# Recognizing a mixed helical surface on TrmB

A surface that mixes oily and charged side chains makes two demands of a binder. The nonpolar groups must be covered closely enough to exclude water, while the neighbouring charges must either find partners or stay solvated. A largely helical site on the sugar-specific transcriptional regulator TrmB from Haloplanus posed this problem for a 78-residue minibinder. All structures and effects of substitution described here were inferred by computation, and none was measured.

Target sequence: MPETQTIRGRPPTSFDVPNELTASESKLVYLFVAVSDGATVDDLHASLDMSKLTLFPVLETLSERGLVDHVDGEYVPASAS

Starting binder: PSVEEARRAVRAAKEHPKAFIRVREKLADPDASDEELREAVEEFLDLAGISEEGREDLREAGPRRAAHFIVGLYKKNN

Modelled complex:
Amino acid sequence: MPETQTIRGRPPTSFDVPNELTASESKLVYLFVAVSDGATVDDLHASLDMSKLTLFPVLETLSERGLVDHVDGEYVPASAS
Amino acid sequence: PSVEEARRAVRAAKEHPKAFIRVREKLADPDASDEELREAVEEFLDLAGISEEGREDLREAGPRRAAHFIVGLYKKNN
């Protein structure tokens, strides 16, 4: 009999990405940075009602994905095409 | 929402100040229910021309965070 314990190596959607909390939170952080052409953690904390504890993993994930860069104490949209 | 839709929301706050002010006031009101806040947010998003997909993202975040996002974007960009 084949085992039915199938754990596929399929990449998960937004719920299993390292340091990412939810897809909606990550989208809103990115949009804020992109529309404003840069934002500090304090801007995001105040404007998104998100704790810094939540924000740092999200910003790190966005940076790892090449969507933002951390420049002079500010997160800016990355210059990726 | 897309970056373009979010930029449109910032412009919409100037074009529809009554709807924007309602969002800001409901957000600041400790007695306002989540449903009242959601209603204000949805009205503003309709006036701003935000797509159904863009609204779904904000609905999933919840009305409080959606309202903070709208108000915060306007403040940061003005």

The target offered nonpolar L28, L31, F32, V35, L48 and M50 alongside charged E25, K27, D43 and D49. The binder met them mainly with its fifth helix, through R65, H68, F69, L73, K76 and N77. Its fourth helix contributed D57 and L58, and its N-terminal region P1, V3 and R7. Each mutant was made from the best design so far and compared with it.

## 1. F69Y

With F69Y, predicted binding moved downward from that of the starting design. The binder's F69, in helix 5, had lain against target L28, L31, F32 and L48. Tyrosine gained hydrogen bonds to the target backbone at L28 and S47 but lost L31, while binder R65 and H68 also gave up nonpolar contacts. Accommodating the extra hydroxyl apparently cost more than the new bonds returned.

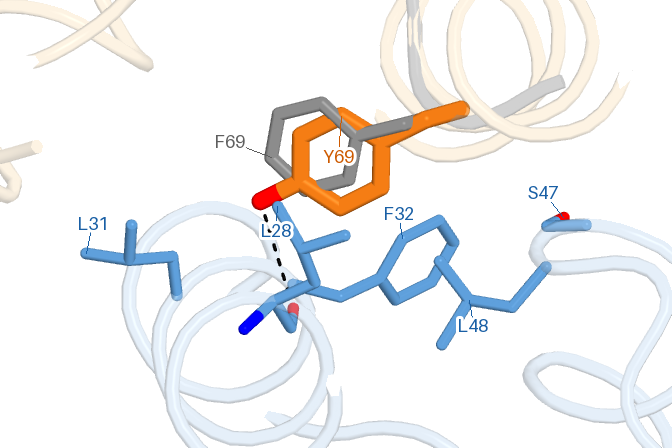
F69Y beside target L28, L31, F32, S47 and L48, with the old side chain gray, the new one orange and target residues blue. The close-ups each come from a single predicted structure, whose polar contacts are dashed; some don't hold up in repeat predictions, and the text doesn't count them.

## 2. F69I

For binding to the target, F69I was predicted to be detrimental. Isoleucine still reached target L28 and L48 but not L31 or F32, and binder L58 and R65 both lost touch with L28. The side chain remained hydrophobic, so the likely shortfall was in the reach and flat shape of the ring.

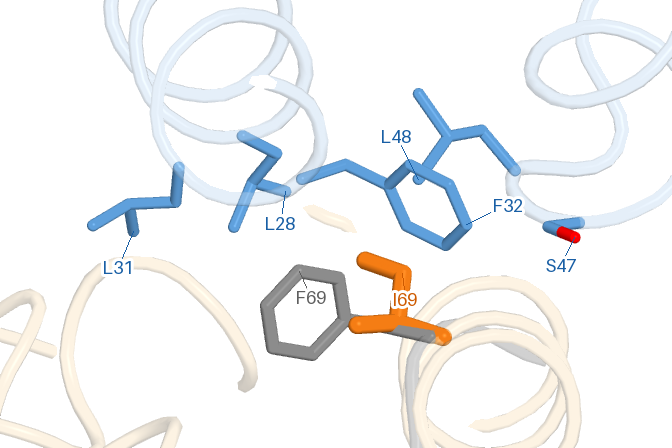
F69I among target L28, L31, F32 and L48.

## 3. F69V

After F69V, the modelled binder held the target more loosely than the best design so far did. Of the phenylalanine's partners, the smaller valine retained only target L48. A new hydrogen bond from binder R7 to the backbone of target A34 did not appear to compensate for the uncovered nonpolar surface.

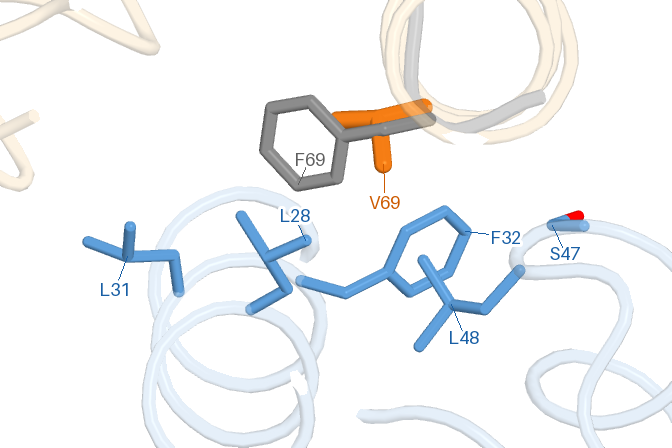
F69V with target L28, L31, F32 and L48.

## 4. S2D+L73H

S2D+L73H sent computed binding sharply downward. In the N-terminal loop, S2 had only grazed target L31, whereas aspartate formed a salt bridge with target K27. In helix 5, L73 had covered target F32 and V35; histidine left F32, met S36 and hydrogen-bonded to the V35 backbone. Binder N77 lost its hold on S36, and the N-terminal contacts rearranged. A polar ring plausibly suited this oily spot poorly, but the two substitutions were not tested apart.

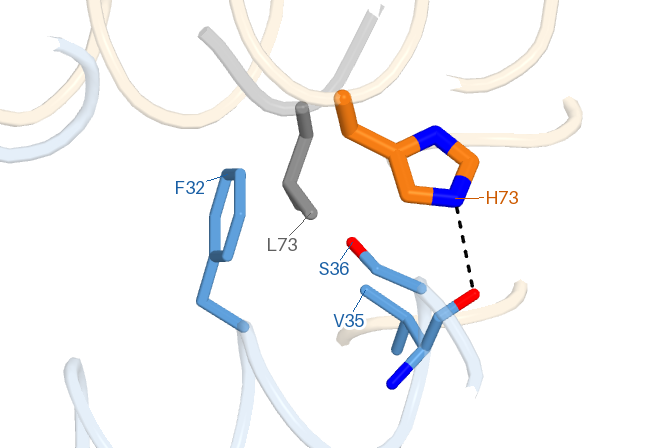
L73H next to target F32, V35 and S36.

## 5. F69L+K76Q

The pair F69L+K76Q was detrimental to predicted binding. Leucine at 69 kept target F32 and L48 but relinquished L28 and L31. Farther along helix 5, K76 had rested against target F32 and S36 and formed a salt bridge with D43; neutral glutamine kept the first two and lost D43. Either the missing ring or the missing charge could have been responsible.

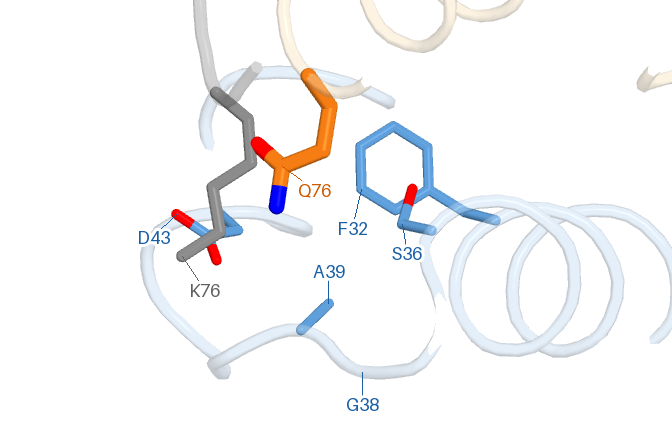
K76Q near target F32, S36 and D43.

## 6. K76I

Carrying K76I, the binder was expected to grip the target more loosely than the best design so far. Isoleucine touched target F32, S36 and D43, as lysine had, but could form no salt bridge. The adjacent binder N77 also lost its hydrogen bond to S36. This branched side chain seemed to offer too little in exchange for those polar interactions.

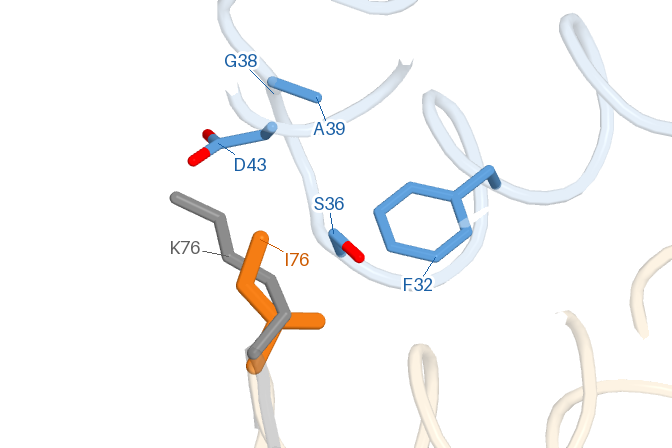
K76I facing target F32, S36 and D43.

## 7. F69Y+K76E

Predicted binding fell steeply with F69Y+K76E. The mutant could not be placed reliably on the target, so its contacts could not be read. The fall exceeded that for F69Y alone, which suggested an added penalty from glutamate, whose negative charge would have faced target D43 in the original arrangement.

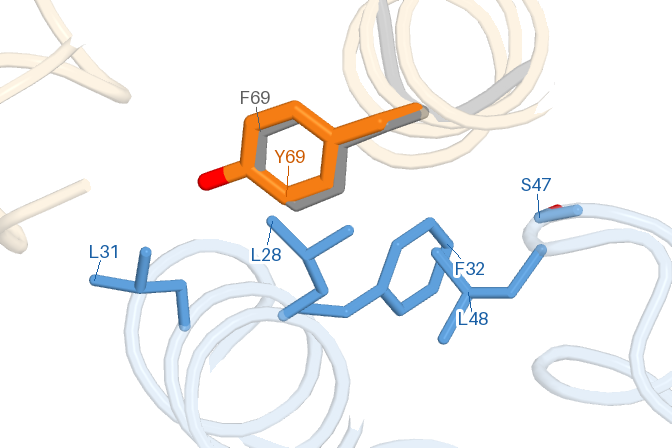
F69Y, with the mutant laid onto the earlier design's pose, beside target L28, L31, F32 and L48.

## 8. G72N+K76F

For modelled binding, G72N+K76F was beneficial, and this mutant became the best design so far. G72, in helix 5, had only brushed target F32 and S47; asparagine settled against S47 and hydrogen-bonded to its backbone. Phenylalanine at 76 gave up the salt bridge while staying in contact with target F32, S36 and D43. Its broad ring may have covered that surface as isoleucine could not, although the gain could be assigned only to the pair. Both substitutions were carried forward.

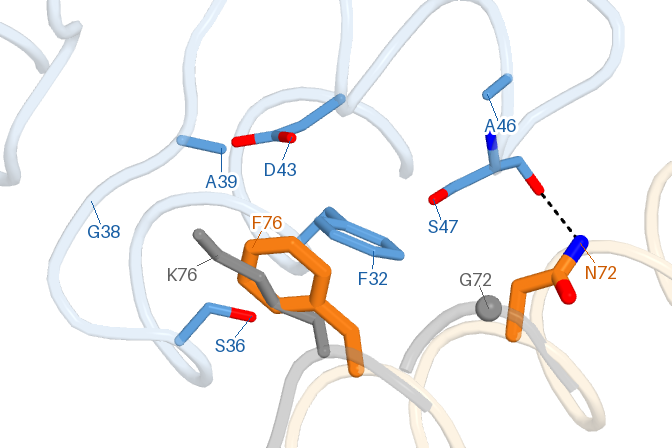
G72N+K76F with target F32, S36, D43 and S47.

## 9. A61K

After A61K, the predicted hold on the target was far looser than that of the best design so far. A61, in helix 4, had sat at the fringe of target S24 and L28, and lysine merely skimmed S24. Binder L58 and R65 lost L28, and R65 also lost its hydrogen bond to the backbone of target L48. The long, charged side chain probably disturbed its neighbours without finding a partner of its own.

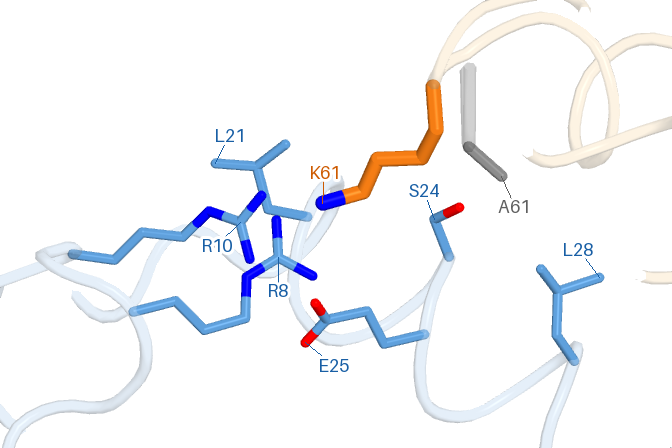
A61K near target S24, E25 and L28.

## 10. P1F+L58P

With P1F+L58P, computed binding dropped a long way. The terminal P1 had rested on target L31, but phenylalanine made only glancing contact with L31 and K27. L58 had lain against target L28, whereas proline found no lasting partner. The salt bridges from binder D57 to target K27 and binder R65 to target E25 disappeared too. Proline lacks the backbone NH that a helix needs, so distortion of helix 4 was a plausible cause, though P1F may have contributed.

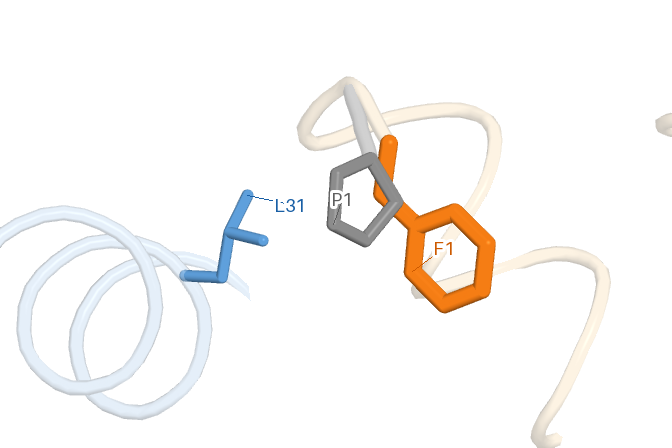
P1F beside target L31.

## 11. D57N+F69Y

D57N+F69Y was predicted to be strongly detrimental. Asparagine removed the charge with which D57, in helix 4, had paired with target K27, and it scarcely reached K27 or S24. Tyrosine again hydrogen-bonded to the backbone of target L28 at the expense of L31, and binder R65 slipped from target L28, D49 and M50. The lost salt bridge may have compounded the cost of tyrosine, but D57N was never examined alone.

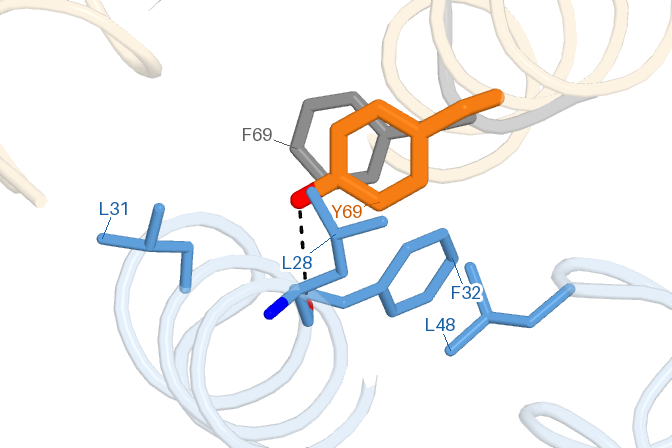
F69Y against target L28, L31, F32 and L48.

## 12. E60V

With E60V, the modelled binder held on about as tightly as the best design so far, and the substitution was not kept. E60, in helix 4, had been marginal to target S24. Valine made contact with S24 and target E20, and the backbone of binder D57 gained a hydrogen bond to S24. These additions at the rim evidently counted for little.

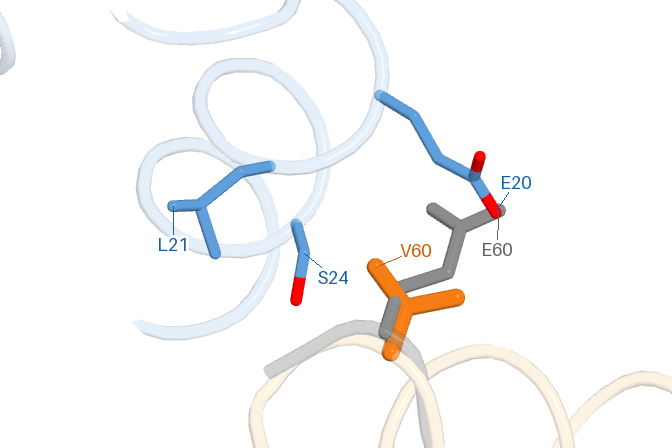
E60V next to target E20, L21 and S24.

## 13. P1M

P1M moved predicted binding upward and was carried forward in the new best design so far. Methionine lay against target L31, just as proline had, while binder V3 lost its contact with that residue. A flexible nonpolar side chain might have fitted the leucine more closely, but the contacts themselves did not explain the gain.

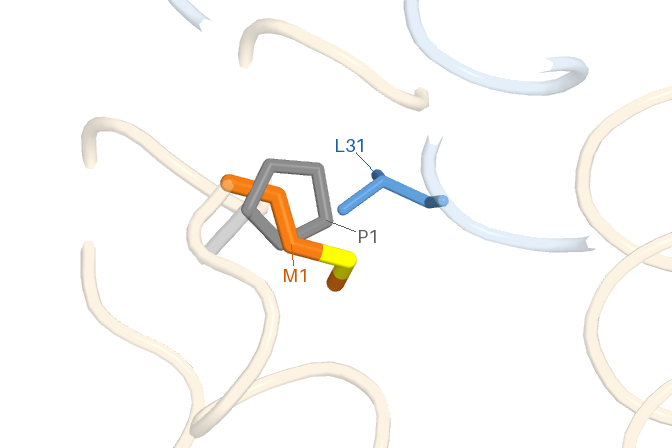
P1M alongside target L31.

## 14. F69Y+N72E

For computed binding, F69Y+N72E was detrimental. Tyrosine exchanged target L31 for F32 and hydrogen-bonded to the backbones of L28 and F32. Glutamate at 72 stayed against target S47 but lost asparagine's hydrogen bond. Binder D57 shifted toward target S24 and L28, and the salt bridges to target K27 and E25 both broke. The result resembled those of the other tyrosine mutants, although the share owed to glutamate was unknown.

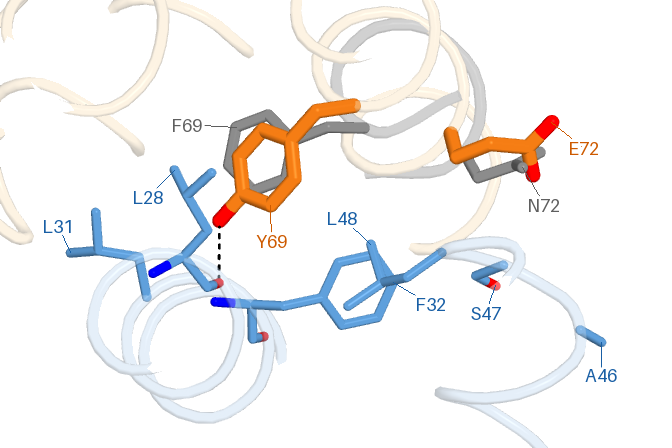
F69Y+N72E with target L28, L31, F32, S47 and L48.

## 15. N72S

After N72S, the binder was predicted to hold the target much more loosely than the best design so far did. Like asparagine, serine touched target S47 and hydrogen-bonded to its backbone. The contacts therefore gave no account of this large loss, and keeping the hydrogen bond was no guarantee of keeping the predicted affinity.

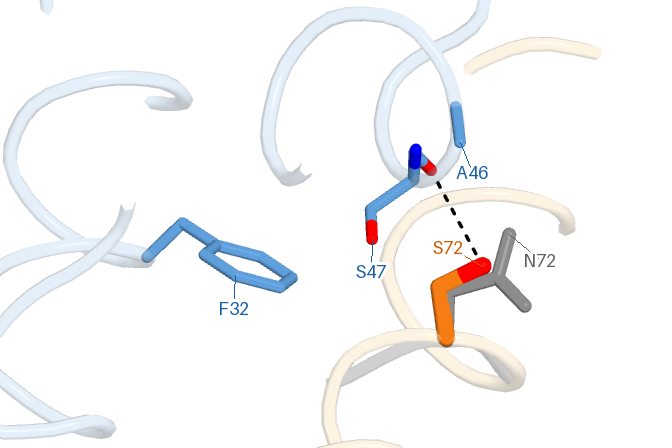
N72S near target F32, A46 and S47.

## 16. R65L+N72G

Modelled binding moved upward with R65L+N72G, and both substitutions were kept. R65, in helix 5, had formed a salt bridge with target E25 and hydrogen bonds to the backbones of L48 and D49. Leucine surrendered these but lay against target E25, L28 and M50. The return to glycine at 72 removed the hydrogen bond to target S47, while binder F69 regained target F32. Compact nonpolar packing may have outweighed the lost polar bonds, though neither substitution could be credited separately.

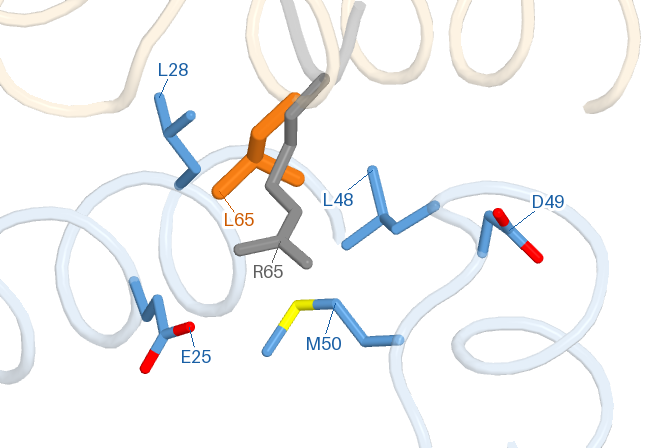
R65L among target E25, L28, L48, D49 and M50.

## The final design and what the site favored

The R65L+N72G mutant was the best design overall. It differed from the start by P1M+R65L+K76F, and its predicted binding was far better, with a confidently modelled interface.

Final binder: MSVEEARRAVRAAKEHPKAFIRVREKLADPDASDEELREAVEEFLDLAGISEEGREDLREAGPRLAAHFIVGLYKFNN

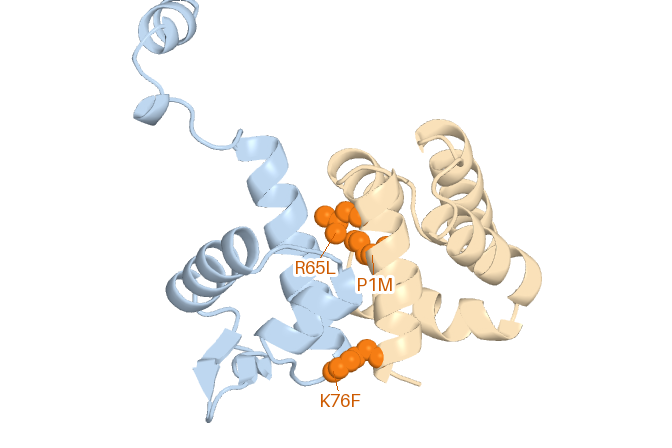
The whole final complex, with the target pale blue, the binder pale orange and the side chains that differ from the start as orange spheres.

The predictions favored broad nonpolar coverage centred on binder F69, whose ring spanned target L28, L31, F32 and L48. Around it, the favored design placed leucines at 58 and 65 against target L28, leucine at 73 against F32 and V35, phenylalanine at 76 against F32, S36 and D43, and methionine at 1 against L31. Support for L65 and F76 came only from paired substitutions. Binder V3, R7 and H68 added contacts with target A34, V35 and the L48–D49 stretch, respectively.

Polar anchors remained at the edges, with acidic binder D57 paired with target K27 and binder N77 hydrogen-bonded to target S36. Position 61 favored small alanine over lysine, while position 72 appeared in improved designs as either glycine or asparagine.

The predictions argued against tyrosine or aliphatic replacements at 69, lysine at 61, serine at 72 and isoleucine at 76. On the less direct evidence of double mutants, they also discouraged proline at 58, histidine at 73, glutamate at 76 and loss of the charge at 57. Extra hydrogen bonds generally did not pay when they came at the expense of nonpolar fit.